# Substitutions in a nanobody against a bacterial YcfA family protein

Target, a bacterial YcfA family protein: MRIVRPRKDVETALENKGFRKNNNDHRKFVYYSLSGKKTSIWTKTSHGTSHKDISLDNLKKMAKQCRLTLQDFCDLLDCPLSREEYEQRMVSGGYIMLKQI

Starting nanobody (VHH), numbered sequentially along the chain: DVQLVESGGGLVQPGGSLRLSCAASGRTSSIAQMGWFRQAPGKEREFIGAIVWINGEIYYAVSEKGRFTISRDNSKNTLYLQMNSLRPEDTAVYYCAAVALLPGGSALPPIDYWGQGTLVTVSS

Computed backbone of the complex, before any changes:
Amino acid sequence: MRIVRPRKDVETALENKGFRKNNNDHRKFVYYSLSGKKTSIWTKTSHGTSHKDISLDNLKKMAKQCRLTLQDFCDLLDCPLSREEYEQRMVSGGYIMLKQI
Amino acid sequence: DVQLVESGGGLVQPGGSLRLSCAASGRTSSIAQMGWFRQAPGKEREFIGAIVWINGEIYYAVSEKGRFTISRDNSKNTLYLQMNSLRPEDTAVYYCAAVALLPGGSALPPIDYWGQGTLVTVSS
Repeated sequence: MRIVRPRKDVETALENKGFRKNNNDHRKFVYYSLSGKKTSIWTKTSHGTSHKDISLDNLKKMAKQCRLTLQDFCDLLDCPLSREEYEQRMVSGGYIMLKQI
Repeated sequence: DVQLVESGGGLVQPGGSLRLSCAASGRTSSIAQMGWFRQAPGKEREFIGAIVWINGEIYYAVSEKGRFTISRDNSKNTLYLQMNSLRPEDTAVYYCAAVALLPGGSALPPIDYWGQGTLVTVSS
């Protein structure tokens, strides 16, 4: 797969969905709950060999870290999967702890 | 609406044991997780542990491993906290909490519910 997503576009989409850049590693993004609490869900845009683009293989790794299928991760990035629906799935699956809601 | 009622608190000597119960009623099919918190006088509320309702996975606060055990009776929608080797610093009001999801696929945040609390006093 040669068509990749620009890293900056992926990072912007993550931020729009409630992920925040780590203070010490700007390629690491941590999901914060709708109540503003830090969760254990994180991903990195630094996977793979491309400095400016994220390959399909790296998107698959990011999707797994976000506890999603690749398709659902792409839907999260591209709008159809809302932050609120994402959070409900993570709570239902136990990936977001009770204290973090 | 979900209602949570704790029971089983009381006075116990150091080294003793106590089992707390939390009965859930109402729209219990919407519960995603249930868990225990406590609040000692003059301190902030402290998370103890919780269970993911659909799959039964249990997780604990890092500080509480080894003395407290969470379990449930799924048929009665009841959560338990078994507390062993109790110490005076375990004296607190113990709260049951649940997080529930709204029906219908709405993009609304989860709703949390709290019981009234049950007092545990550990004193010689």

All structures and binding effects described here are computed, not measured.

## P110Q

The binder's P110, in CDR3, only grazes target residues E87, V91 and I101. The P110Q variant is predicted to bind more strongly than the starting design and is carried forward.

Q110 merely brushes target I101, but nearby the binder's A107 replaces S106 in making a backbone hydrogen bond to target Q88, and its L108 reaches target L34. Removing the rigid proline may let the loop settle more favorably.

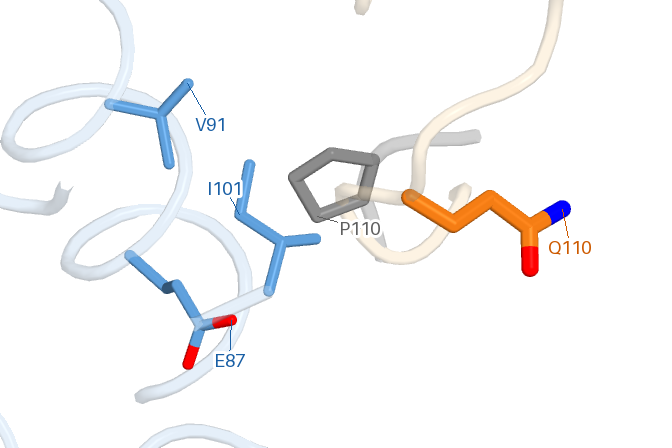
P110Q, with the old side chain in gray, the new one in orange, and target E87, V91 and I101 in blue. Each close-up shows one of several predicted models, with close polar atoms joined by dashes; the discussion ignores those that don't recur across predictions.

## A50F/P109L

A50 in CDR2 rests against target L98, and P109 in CDR3 against target E87, Q88 and V91. Once A50F/P109L is introduced, the nanobody becomes a far weaker binder in the prediction, and the pair is discarded.

The variant cannot be placed reliably on the target. Either larger side chain could crowd a close fit, but their effects cannot be separated.

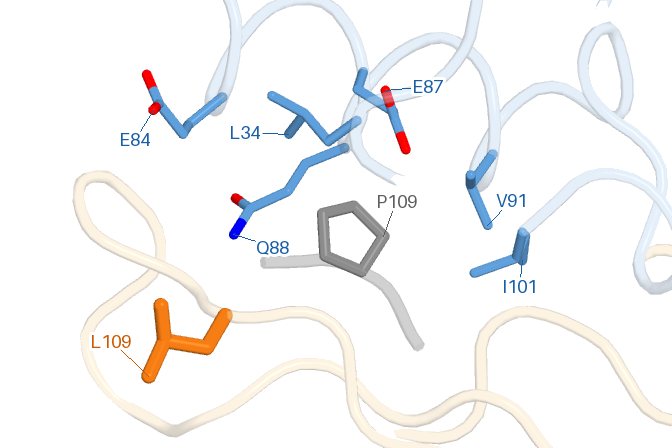
P109L overlaid on the earlier design's pose, near target E87, Q88 and V91.

## Y59V/L101T

Y59 in CDR2 lies against target M97 and hydrogen-bonds to the backbone of target L98, while L101 in CDR3 contacts target Q88. The computed verdict on Y59V/L101T is greatly reduced binding, so neither substitution is kept.

No dependable binding geometry emerges. Valine lacks tyrosine's ring and hydroxyl, and threonine is shorter and more polar than leucine, so either could be responsible.

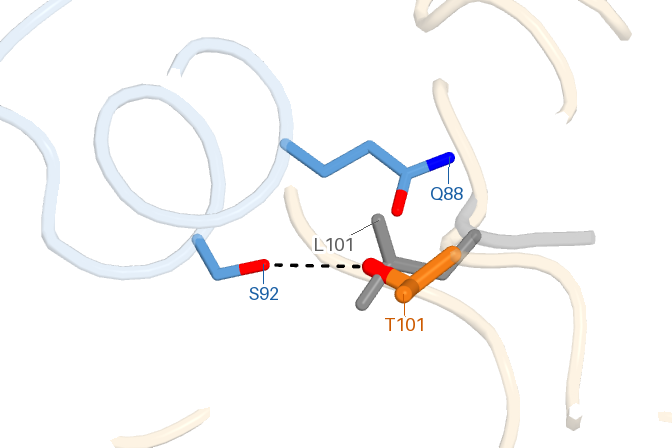
L101T beside target Q88 and S92.

## A97S

A97, at the base of CDR3, makes glancing contact with target L98. Should A97S be made, recognition of the target is expected to deteriorate, so alanine stays.

S97 touches that leucine just as lightly, but the binder's G105 loses its backbone hydrogen bond to target Q88, and its L108 leaves target E84. A hydroxyl at the loop's base may shift the residues farther along.

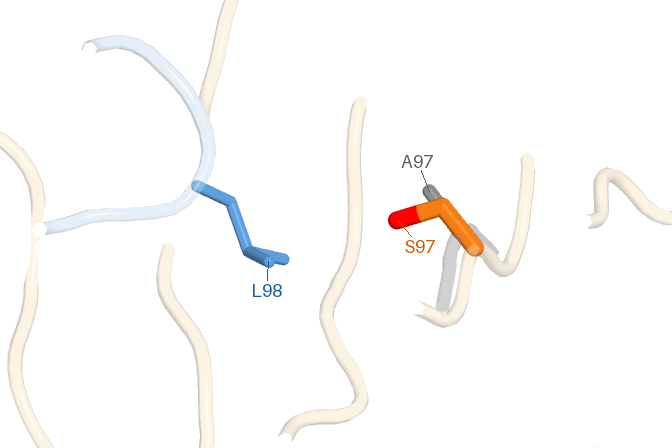
A97S beside target L98.

## Y59F/L108I

Y59 in CDR2 engages target M97 and the L98 backbone, while L108 in CDR3 leans on target L34 and E84. The Y59F/L108I variant is one to drop, with far worse predicted binding.

Although both substitutions look conservative, the modelled complex is too uncertain to read. Phenylalanine cannot make tyrosine's side-chain hydrogen bond, and isoleucine branches closer to the backbone than leucine. Either difference might matter.

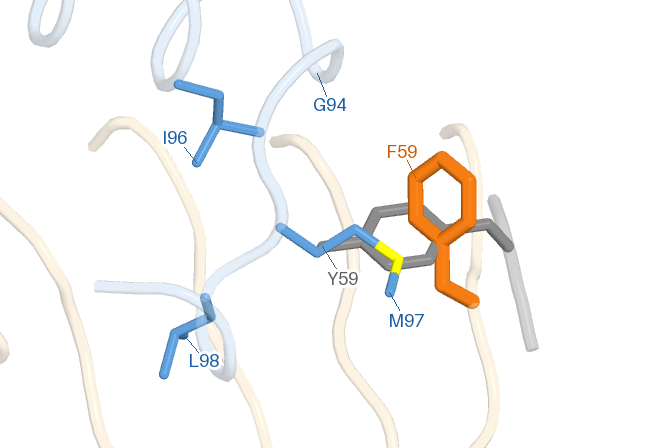
Y59F with target G94, I96, M97 and L98.

## G35Y/P109N

G35 in CDR1 just reaches target L98, and P109 in CDR3 sits against target E87, Q88 and V91. The G35Y/P109N variant is predicted to bind much less strongly than the best design so far and is set aside.

Its position on the target is unresolved. Tyrosine may not fit in glycine's space, or asparagine may be a poor replacement for proline's rigid, nonpolar ring.

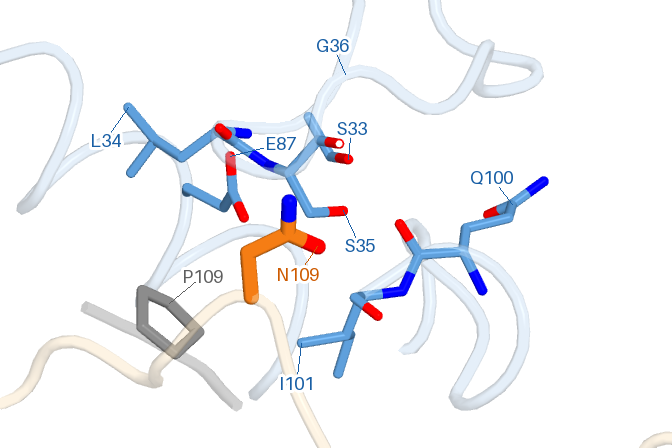
P109N superimposed on the earlier design's pose, near target L34, E87 and I101.

## Q33F/L101S

Q33 in CDR1 hydrogen-bonds to the target backbone at V91 and I96 and rests against target L98. L101 in CDR3 contacts target Q88. With Q33F/L101S introduced, the nanobody becomes a much weaker predicted binder, and the pair is rejected.

There is no trustworthy complex to inspect. Phenylalanine gives up glutamine's hydrogen-bonding amide and serine gives up leucine's nonpolar bulk, but this variant alone cannot show which costs more.

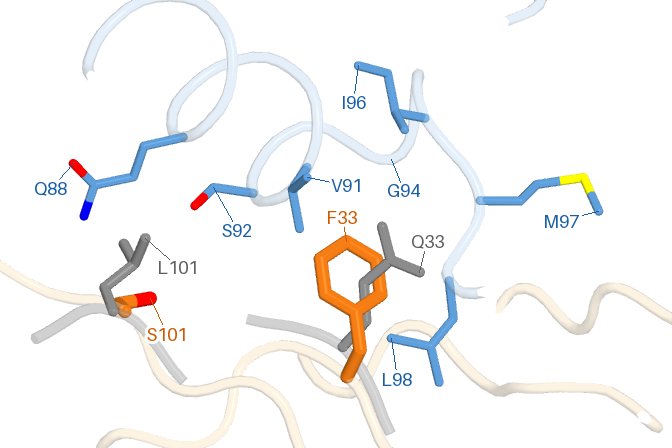
Q33F/L101S with target Q88, V91, I96 and L98.

## L101S

Here the CDR3 leucine lying against target Q88 is replaced on its own. The verdict on L101S is reduced predicted binding, and leucine is retained.

S101 forms a hydrogen bond to target S92, but the binder's G105 and A107 lose their backbone bonds to target Q88, and its F47 parts from target L98. The new bond apparently does not repay these losses. The decline is milder than with Q33F/L101S, suggesting that Q33F adds harm of its own.

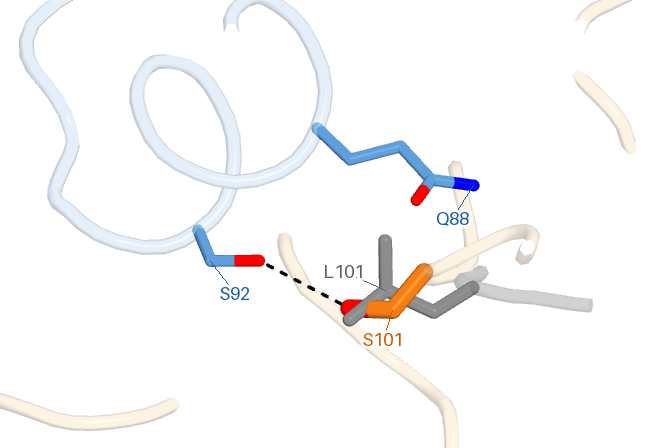
L101S next to target Q88 and S92.

## G105L

G105 in CDR3 hydrogen-bonds through its backbone to target Q88. Should G105L be made, predicted recognition continues essentially unaltered, and the substitution is not adopted.

L105 only skims target Q88, without the hydrogen bond. That particular bond therefore seems dispensable, and the added side chain finds little to touch.

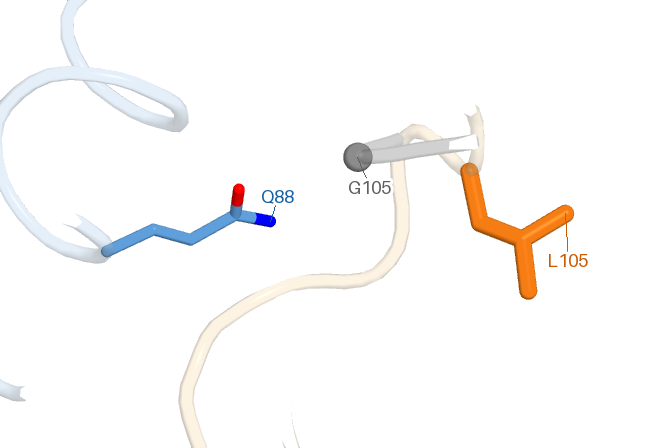
G105L beside target Q88.

## V99W/P109N

In CDR3, V99 nestles against target V91, L98 and I101, while P109 meets target E87, Q88 and V91. The V99W/P109N variant is dropped, as its computed binding is far worse.

No credible bound arrangement is found. Tryptophan might be too large here, but P109N also appears in the poorly performing G35Y/P109N, so losing the proline is a plausible cause too.

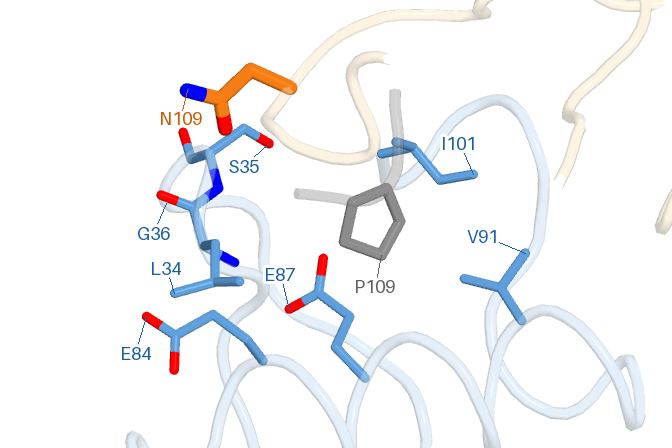
P109N placed on the earlier design's pose, with target L34, E84, E87 and V91.

## V99G

This substitution removes the CDR3 side chain that contacts target V91, L98 and I101. The V99G variant is predicted to bind far less strongly than the best design so far, so valine remains.

The variant has no well-defined placement. Glycine probably leaves this hydrophobic patch uncovered and may also loosen the loop.

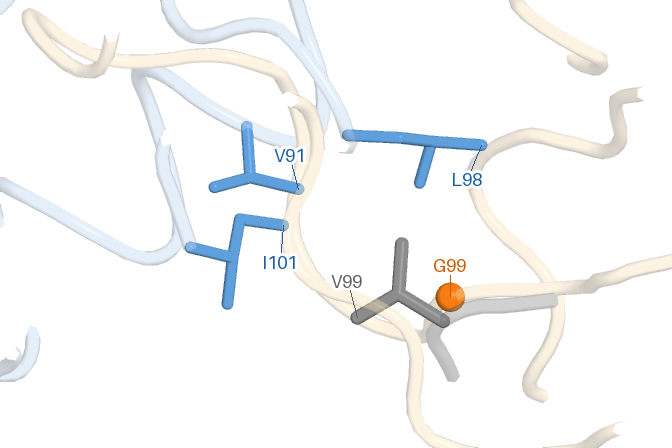
V99G overlaid on the earlier design's pose, with target V91, L98 and I101.

## D112V

D112, near the end of CDR3, has no consistent contact with the target. Once D112V is introduced, the nanobody is predicted to become a tighter binder, making P110Q/D112V the best design so far.

V112 settles against target I101, and the binder's P109 reaches target L34. A nonpolar side chain likely suits the target's isoleucine better than a charged one. The gain comes even though the binder's G105 and A107 lose their backbone bonds to target Q88.

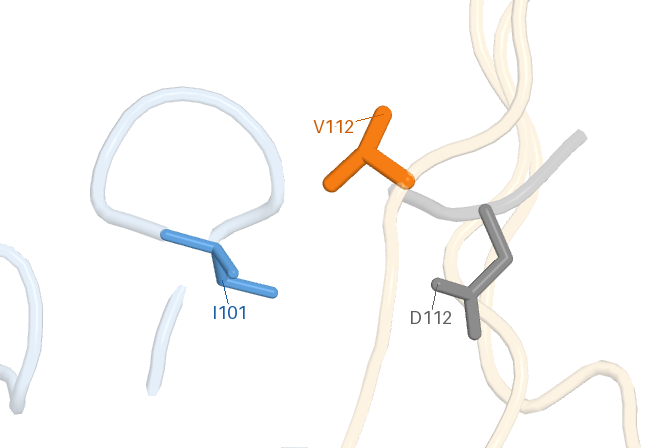
D112V beside target I101.

## Q33F

In the best design so far, Q33 in CDR1 hydrogen-bonds to the target backbone at V91, I96 and L98. The modelled verdict on Q33F alone is sharply reduced binding, and it is not kept.

Its contacts cannot be assigned with confidence. An aromatic ring cannot replace the amide's hydrogen bonds, so the target's backbone groups probably lose their partner.

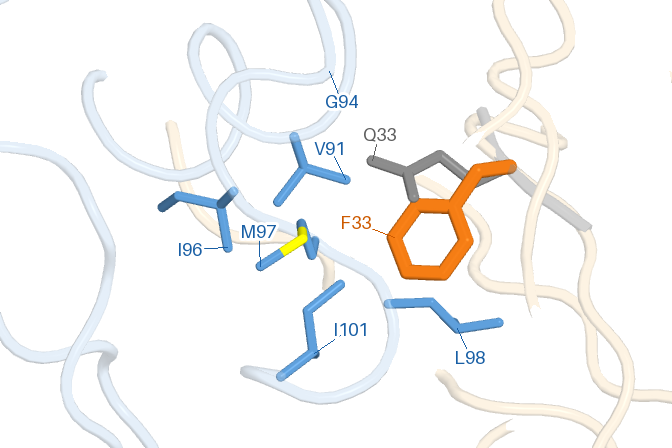
Q33F set on the earlier design's pose, among target V91, I96 and L98.

## V99Y

V99 in CDR3 still covers target V91, L98 and I101. Should V99Y be made, recognition is expected to stay about the same, so the design keeps valine.

Y99 contacts target Q88, V91 and I101. The binder's A32 and L101 reach target S92 and its L102 backbone bonds to target Q88, while its P109 and V112 lose contact with target L34 and I101, respectively. These exchanges may cancel out. The position apparently tolerates a larger side chain much better than having none.

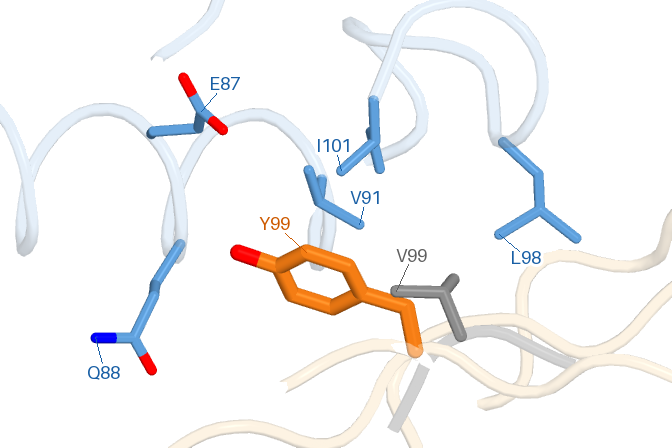
V99Y with target Q88, V91, L98 and I101.

## Q33N

This substitution shortens the CDR1 glutamine that bonds to the target backbone at V91, I96 and L98. The Q33N variant is one to discard, with much worse predicted binding.

No reliable pose is obtained. Asparagine keeps the amide but is one methylene shorter, which suggests that reach matters here as well as chemistry.

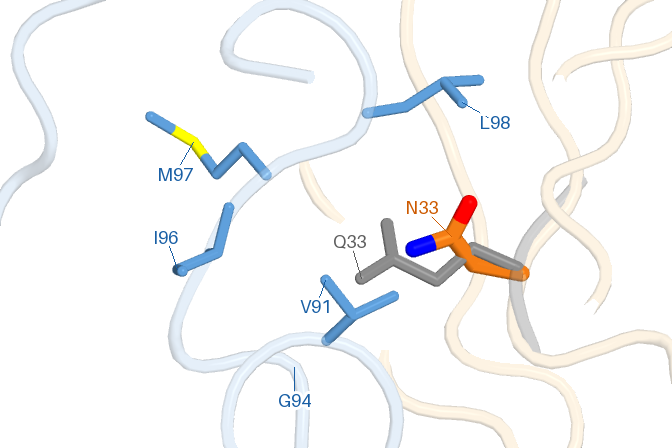
Q33N superimposed on the earlier design's pose, near target V91, I96 and L98.

## L102I/S106G

Neither L102 nor S106, both in CDR3, holds a lasting contact with the target. The L102I/S106G variant is predicted to bind more strongly than the best design so far, and both substitutions are kept.

The backbones of the binder's I102 and P109 now hydrogen-bond to target Q88. Its G106 brushes target E84, and its L101 gains contact with target V91. The benefit may come from a reshaped loop, though neither substitution can be credited alone.

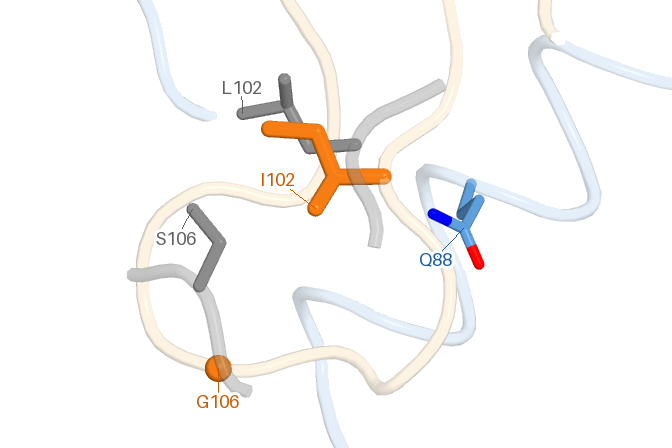
L102I/S106G with target Q88.

## L102I/S106G/P110Q/D112V

The best design overall carries these four CDR3 substitutions. It is predicted to bind far better than the starting design, with moderate confidence in the modelled interface. In this design, Q110 hydrogen-bonds to target E87 and rests against target I101.

Final sequence: DVQLVESGGGLVQPGGSLRLSCAASGRTSSIAQMGWFRQAPGKEREFIGAIVWINGEIYYAVSEKGRFTISRDNSKNTLYLQMNSLRPEDTAVYYCAAVALIPGGGALPQIVYWGQGTLVTVSS

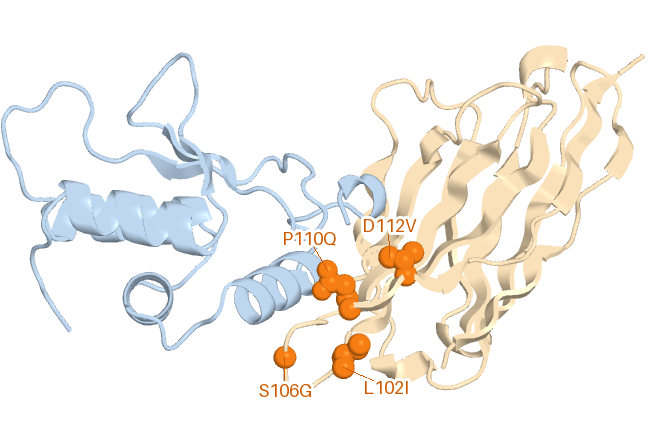
The whole final complex, with the target in pale blue, the binder in pale orange, and side chains that differ from the start as orange spheres.

## What this target wants from a binder

The predictions favor a binder that covers the target's hydrophobic V91, L98 and I101 while hydrogen-bonding to the nearby backbone. On the binder, that means glutamine at 33, valine or tyrosine at 99, leucine over serine at 101, and valine over aspartate at 112. The binder's F37, F47, A50, V52 and Y59 line the target's stretch from G94 to K99, although none is tested alone.

They also favor a CDR3 whose backbone can bond to target Q88, with glutamine at 110 and the I102/G106 pair. The gains all come from positions that had little or no direct contact.

The substitutions to avoid are Q33F, Q33N and V99G, and less severely A97S and L101S. The binder's G35, A50, Y59, L108 and P109 are best left alone as well, with the caveat that the evidence for them comes only from paired substitutions.